# Redesigning a nanobody against a Eubacterium nucleotidyltransferase domain

A cysteine sat in the middle of this binding site, just where a helix gave way to a loop. It belonged to the target, a polymerase beta nucleotidyltransferase domain-containing protein from Eubacterium sp. An11, and the binder was a nanobody of 122 residues. All structures and binding outcomes here came from computation, and none was measured.

Target sequence: MIMVIYTRMKKETLQGLNKSCLVSKRHLDAINKCVEIIQCFDLVFEEIILFGSCAKSRSRFGSDIDLMILVNEMPPKKKIFDLKNILCDEIEMKSGIEVDLKVATVTNFNSAKSFFYNVIKKDGIILWKS

Starting binder: QVQLVESGGGVVQAGGSLRLSCAASGSTLTINVMAWYRQAPGNVRRLVAAIIADSGITNYEDSVRGRFTISRDNAENTVSLQMNSLKPEDTAIYYCNVKLSAPGYPIKFESWGQGTQVTVSS

Co-folded model of the target and the binder:
């Protein structure tokens, strides 16, 4: 192992609608593919939001892709399961990057009562909004 | 500004087949996803099938899986929907849809065709 391996990963700009963040090309390509898969899926949604370490420009090689999908009405649990399986097959199994998908209603997300949702509102990168 | 031209709709008897086609032109943006939606009278517009342009990954609504096949033409920016074993419940206006991105951005834009009527008689 030479010291070049310890050099920080080359970061690229991921442009969101509200702000941008820095991620590796590997994560950038995977995030863009996640958006394509979600857009290809049979789901009515309002927003796709990137959160977590990627959204804060703090991702490392092993970091997950953390995604929130906002909907007006919660889909059947089977739809969420099917989407997670496709993301697993196309992203996780091919790239080695785990995808953590959350789905919430716009109403529940905008509630001031959830610390988790408030962190996402503060730090999240809007990848798509209807 | 992308333009979508749909063709192939019509009237067919139950058990029959139709092939819809949609050609996209006039855009410098990258087309990332091509799709067919349908809207039956009194219902909302719903996804029928979609294909990711560069990878060929497809997705189908449950009621059409195994009967309909979405494909992208080798000429690019053309998407087709082969509809086999048609049923009266497949009667709807079918709409072509594309999702597009600017370089360096995730998908930000979409465009819709005018729609083409498919009627399946018993």
């Amino acid at each position: 192992m030479i010291m070049v391996i310890y050099t920080r990963m080359k970061k690229e700009t991921l442009q969101g609608l509200n702000k941008s963040c820095l991620v590796s090309k590997r994560h950038l390509d995977a995030i863009n593919k996640c958006v394509e898969i979600i857009q290809c899926f049979d789901l009515v949604f309002e927003e796709i939001i990137l959160f977590g370490s990627c959204a804060k420009s703090r991702s490392r090689f092993g970091s997950d892709i953390d995604l929130m999908i906002l909907v007006n009405e919660m889909p059947p649990k089977k739809k969420i399961f099917d989407l997670k399986n496709i993301l697993c097959d196309e992203i996780e199994m091919k790239s080695g990057i785990e995808v953590d998908l959350k789905v919430a209603t716009v109403t529940n997300f905008n509630s001031a009562k959830s610390f988790f949702y408030n962190v996402i509102k503060k730090d999240g990168i809007i990848l798509w909004k209807s | 500004q992308v333009q979508l031209v749909e063709s192939g709709g019509g009237v067919v008897q139950a058990g029959g087949s139709l092939r819809l086609s949609c050609a996209a032109s006039g855009s410098t943006l990258t087309i990332n996803v091509m799709a067919w939606y349908r809207q039956a009278p009194g219902n909302v517009r719903r996804l029928v099938a979609a294909i990711i342009a560069d990878s060929g990954i497809t997705n189908y609504e449950d009621s059409v899986r195994g009967r309909f096949t979405i494909s992208r033409d080798n000429a690019e920016n053309t998407v087709s929907l082969q509809m086999n074993s048609l049923k009266p419940e497949d009667t709807a206006i079918y709409y072509c849809n594309v999702k597009l991105s600017a370089p360096g951005y995730p998908i930000k834009f979409e465009s819709w065709g005018q729609g083409t009527q498919v009627t399946v008689s018993s």

Numbering runs sequentially along each chain, with no antibody scheme. At the start, the binder's V33, A50, I52 and N59 surrounded that cysteine, the target's C40, while binder I107 lay against V35, E36 and Q39 on the same helix. Each design was built on the best one so far, called the baseline, and compared with it.

## 1. Positions 32 and 55

With N to R at position 32 and S to Q at position 55, predicted binding weakened sharply. In the baseline, the binder's N32 in CDR1 hydrogen-bonded to target E36, and S55 in CDR2 grazed target K33. Arginine could in principle pair with a glutamate, but the variant had no reliable modelled placement, so neither swap could be singled out. Both were dropped.

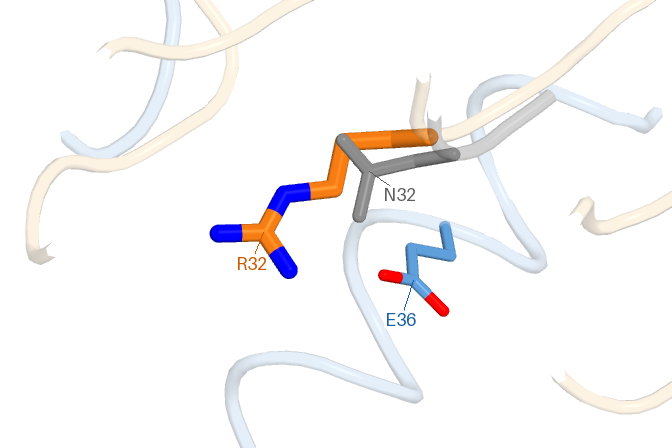
N to R at binder position 32 beside E36, with the old side chain gray, the new one orange and target residues blue. Only one of the repeated predictions is pictured each time, with dashes for its possible hydrogen bonds; the discussion ignores those that don't recur across predictions.

## 2. Position 55

For S to H at position 55, the predicted call was far worse. The small serine had only brushed target K33, and with histidine the complex could not be modelled with confidence. A bulky ring may have been hard to fit at this edge, which would also cast suspicion on the earlier glutamine. Serine stayed.

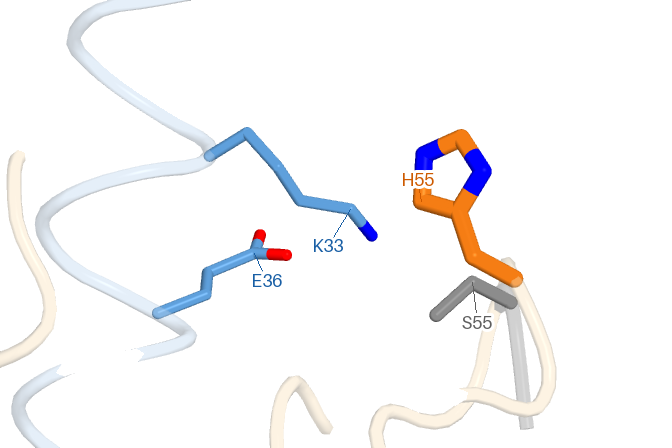
S to H at binder position 55, with target K33 and E36.

## 3. Positions 32 and 57

The binder carrying N to D at position 32 and I to V at position 57 was predicted to fall far short of the baseline. Aspartate replaced a hydrogen-bond partner of target E36 with a like charge, and valine shortened a CDR2 side chain that had rested on target E90. Repulsion was plausible, but no dependable structure emerged to support it. Neither swap was kept.

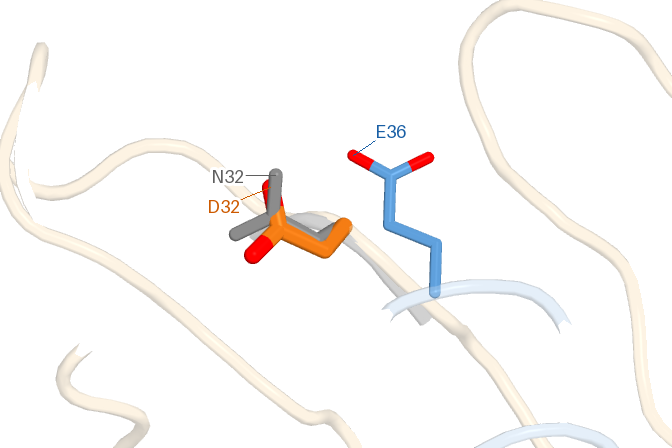
N to D at binder position 32, with target E36.

## 4. Positions 54 and 59

With D to N at position 54 and N to T at position 59, predicted binding dropped steeply. In CDR2, D54 had formed a salt bridge with target K33 while sitting near the like-charged E36. N59 had hydrogen-bonded to the backbone of target C40 and touched C40 and F41. The variant's placement was uncertain, leaving both the removed charge and the branched threonine as suspects. The baseline stood.

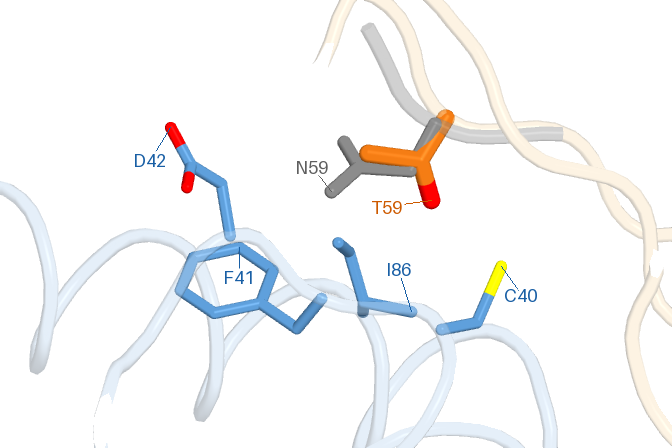
N to T at binder position 59, with target C40, F41, D42 and I86.

## 5. Position 59

In the variant with N to S at position 59, the binder's predicted hold on the target was much stronger. Serine kept the hydrogen bond to the target's C40 backbone and still lay against that residue, although it gave up F41. A short side chain with a hydroxyl may have reached the backbone at the helix end with less crowding than asparagine. This design became the baseline.

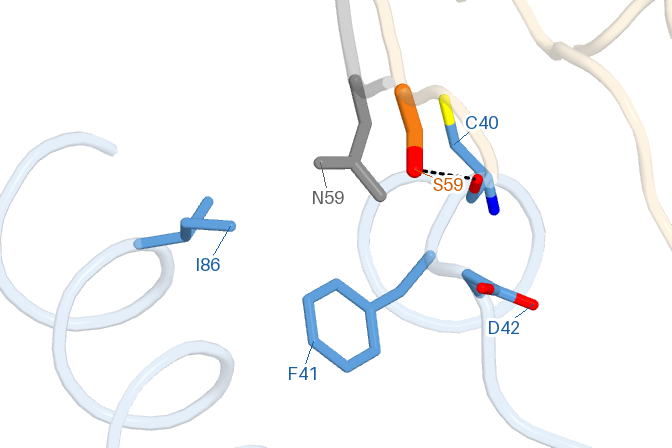
N to S at binder position 59, with target C40, F41, D42 and I86.

## 6. Positions 52 and 110

For I to Y at position 52 with E to F at position 110, the computed verdict was far worse. I52 in CDR2 had nestled against target E36, I37 and C40, and E110 in CDR3 had leaned on target W128. No trustworthy complex was obtained. Tyrosine may have been too large for the isoleucine's place, though the phenylalanine could also have been responsible. Both were discarded.

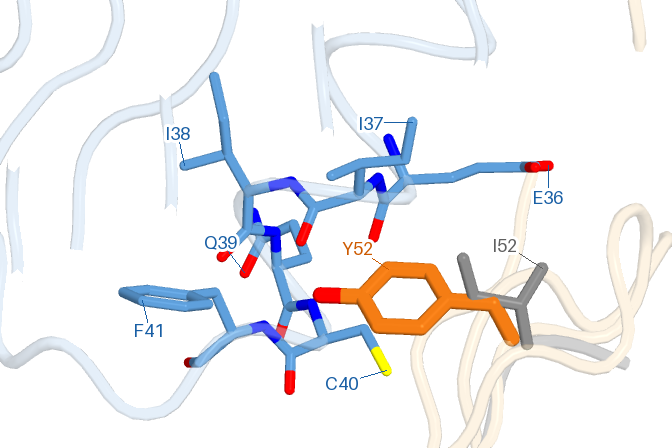
I to Y at binder position 52, laid onto the earlier design's pose, with target E36, I37, I38, Q39, C40 and F41.

## 7. Positions 106 and 108

The binder carrying P to V at position 106 and K to N at position 108 outperformed the baseline in predicted binding. In CDR3, proline had contacted target L14 and Q15, whereas valine met the target's I31 and N32. Position 108 left target L17 and only skimmed W128. Replacing proline frees a backbone NH and relaxes a constraint, which may have let the loop settle against the helix. The swaps were not tested apart, and both entered the baseline.

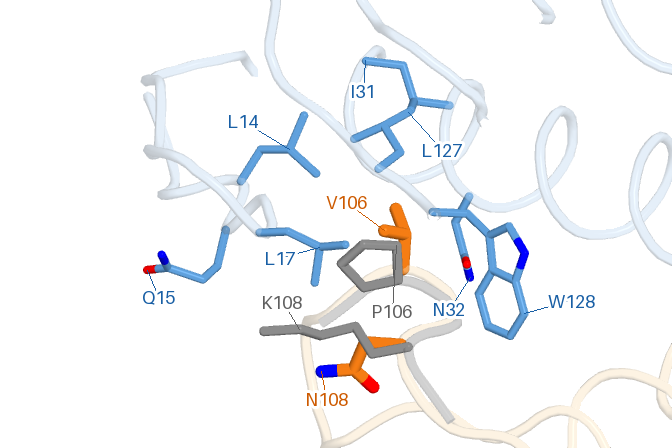
P to V at binder position 106 and K to N at position 108, with target L14, Q15, L17, I31, N32, L127 and W128.

## 8. Positions 59 and 108

With S to N at position 59 and N to L at position 108, predicted binding fell markedly. In the current baseline, S59 hydrogen-bonded to the backbone of both target C40 and D42, but asparagine reached only that of C40. Position 108 traded a faint contact with target W128 for one with L17. The result fitted the earlier preference for serine, although leucine may have contributed. Neither swap survived.

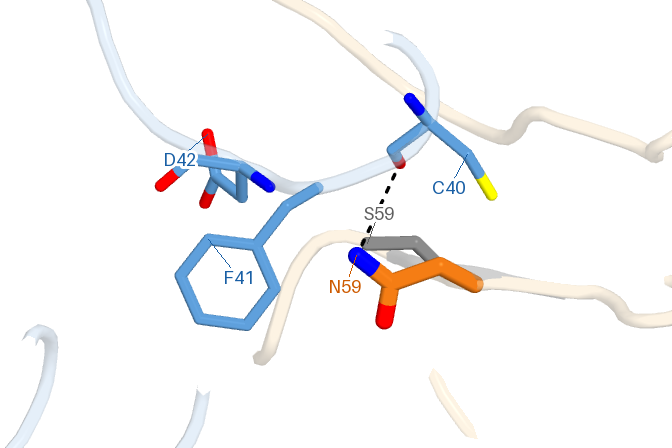
S to N at binder position 59, with target C40, F41 and D42.

## 9. Position 105

In the variant with Y to M at position 105, the predicted hold was weaker. Methionine lay against target Q15 just as tyrosine had, and the backbone of binder V106 even gained a hydrogen bond to the target's N32. The contacts did not explain the loss. Tyrosine remained in this CDR3 position.

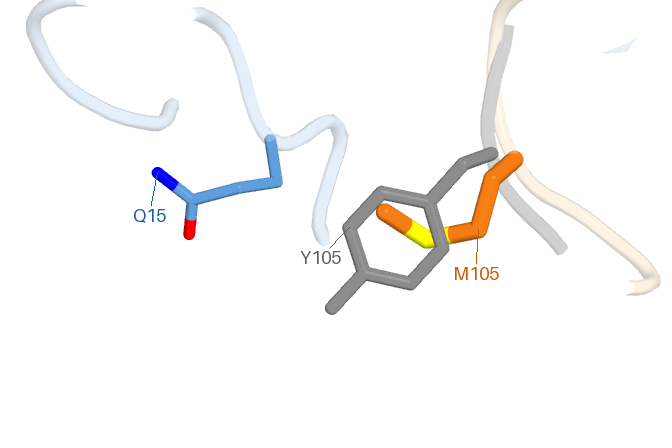
Y to M at binder position 105, with target Q15.

## 10. Positions 59 and 109

For S to N at position 59 with F to L at position 109, the predicted call was worse. Asparagine again lacked the hydrogen bond to the target's D42 backbone, while leucine in CDR3 brushed target W128 as lightly as phenylalanine had. The visible change pointed to position 59, without clearing the leucine. The baseline was unchanged.

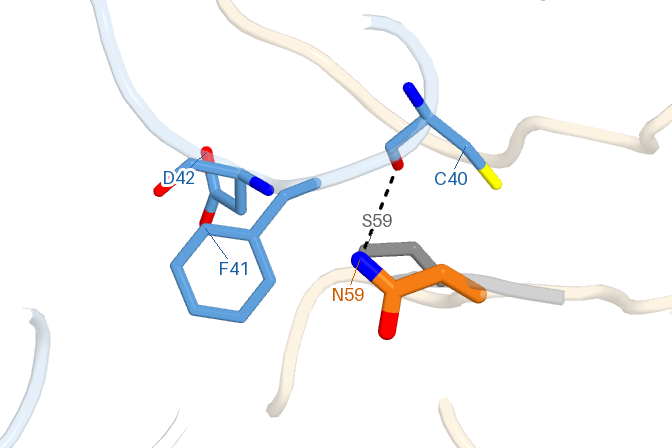
S to N at binder position 59, shown beside target C40, F41 and D42.

## 11. Positions 32 and 105

The binder carrying N to K at position 32 and Y to R at position 105 was predicted to bind better than the baseline. Lysine turned the hydrogen bond with target E36 into a salt bridge. Arginine only grazed the target's Q15 and N32, where tyrosine had rested on Q15. Nearby, the backbones of binder G104 and V106 gained hydrogen bonds to target N32, although V106 stopped packing against it.

Charge pairing and a better-seated CDR3 could each have helped. The arginine at position 32 in the first design came with another swap, so it neither confirmed nor ruled out a benefit from positive charge. Both new swaps were carried forward.

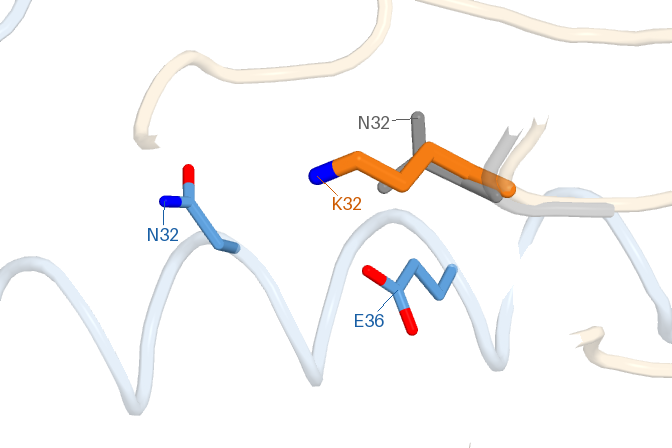
N to K at binder position 32, with the target's N32 and E36.

## 12. Positions 106 and 107

With V to L at position 106 and I to Y at position 107, predicted binding weakened greatly. V106 had by then settled against target L14 and V35. Leucine touched L14, I31, N32 and L127, but lost V35 and the backbone hydrogen bond to N32. Tyrosine kept the isoleucine's contacts with target V35, E36 and Q39, but not W128.

Binder K99 and E110 also left W128, and G104 lost its bond to target N32. The larger side chains seemed to unseat CDR3, and a regained salt bridge between binder D54 and target K33 did not compensate. Both swaps were dropped.

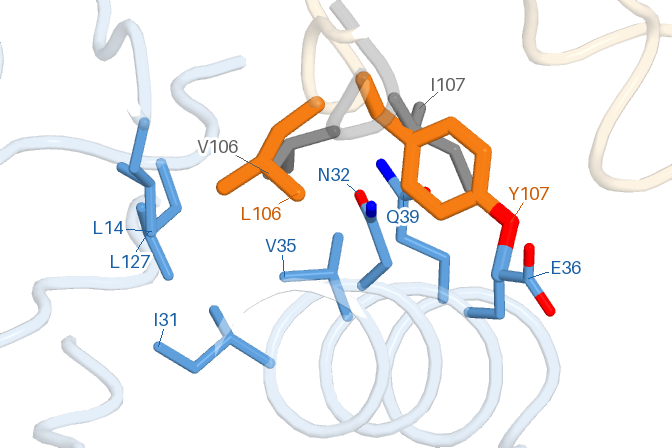
V to L at binder position 106 and I to Y at position 107, with target L14, I31, N32, V35, E36, Q39 and L127.

## 13. Positions 32 and 106

In the variant with K to N at position 32 and V to D at position 106, the predicted hold was far weaker. One swap removed the charge paired with target E36, and the other put a carboxylate where valine had met the hydrophobic target residues L14 and V35. No convincing placement was found. Since asparagine had been tolerated in earlier baselines, aspartate was the likelier culprit. Neither was retained.

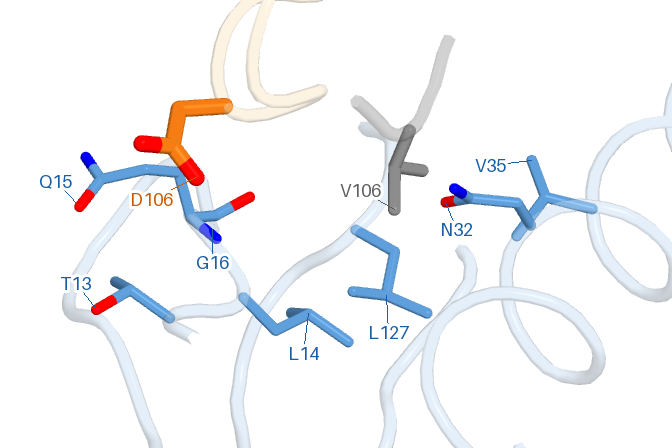
V to D at binder position 106, laid onto the earlier design's pose, with target T13, L14, Q15, G16, N32, V35 and L127.

## 14. Positions 58 and 110

For T to V at position 58 with E to S at position 110, the computed verdict was much worse. Position 58 in CDR2 skimmed target C40 either way, but serine made no lasting contact where glutamate had lain against target W128. Binder K99 also lost W128, and G104 and V106 lost their backbone bonds to target N32, although V106 picked up L127. The long glutamate may have braced CDR3, but its role was not isolated. The baseline stood.

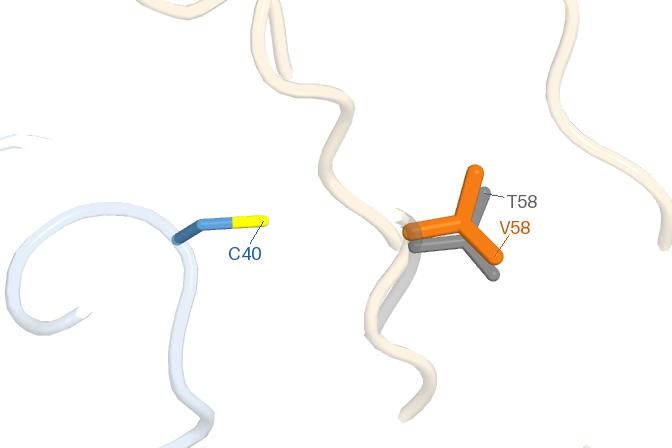
T to V at binder position 58, with target C40.

## 15. Positions 54 and 57

The binder carrying D to N at position 54 and I to M at position 57 roughly matched the baseline in predicted binding. Asparagine removed the like charge near target E36 but made no stable contact. Methionine reached target I37, C40 and I86 in place of E90, while binder K32 lost its salt bridge to E36. Gains and losses may have cancelled. Tolerance of N54 here also shifted suspicion in the fourth design toward T59. These swaps were not adopted.

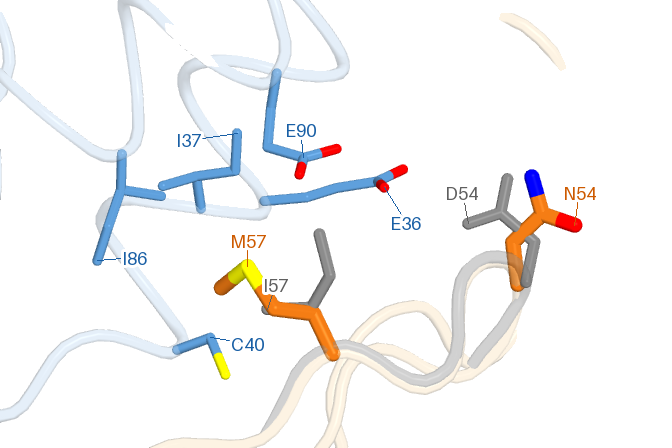
D to N at binder position 54 and I to M at position 57, with target E36, I37, C40, I86 and E90.

## What this target wants from a binder

The best binder was design 11, carrying K32, S59, R105, V106 and N108. It had a confidently modelled interface and was predicted to bind far better than the starting nanobody.

Final binder: QVQLVESGGGVVQAGGSLRLSCAASGSTLTIKVMAWYRQAPGNVRRLVAAIIADSGITSYEDSVRGRFTISRDNAENTVSLQMNSLKPEDTAIYYCNVKLSAPGRVINFESWGQGTQVTVSS

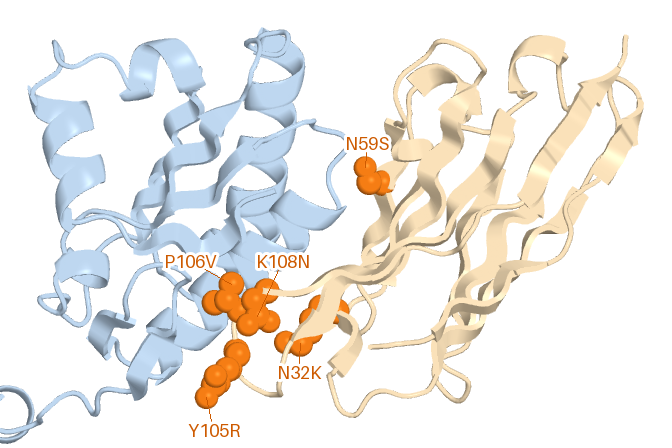
The whole final complex, with the target pale blue, the binder pale orange and side chains that differ from the start as orange spheres.

The predictions most clearly favored a small hydrogen-bonding serine at binder position 59, facing the backbone of target C40 and D42. Compact hydrophobic residues, V33, A50 and I52, completed the binder's cover of C40. Lysine at position 32 supplied a counter-charge to target E36, though its benefit was seen only together with R105.

In CDR3, the predictions favored modest branched side chains, with V106 against target L14 and V35 and I107 along the helix and on W128. The long side chains of binder K99 and E110 also lay on W128, while the backbone of G104 and V106 bonded to target N32.

The predictions argued directly against histidine at binder position 55, asparagine at 59 and methionine at 105. Paired swaps gave more tentative warnings against extra bulk at 52, 106 and 107, negative charge at 32 or 106, threonine at 59 and replacing E110.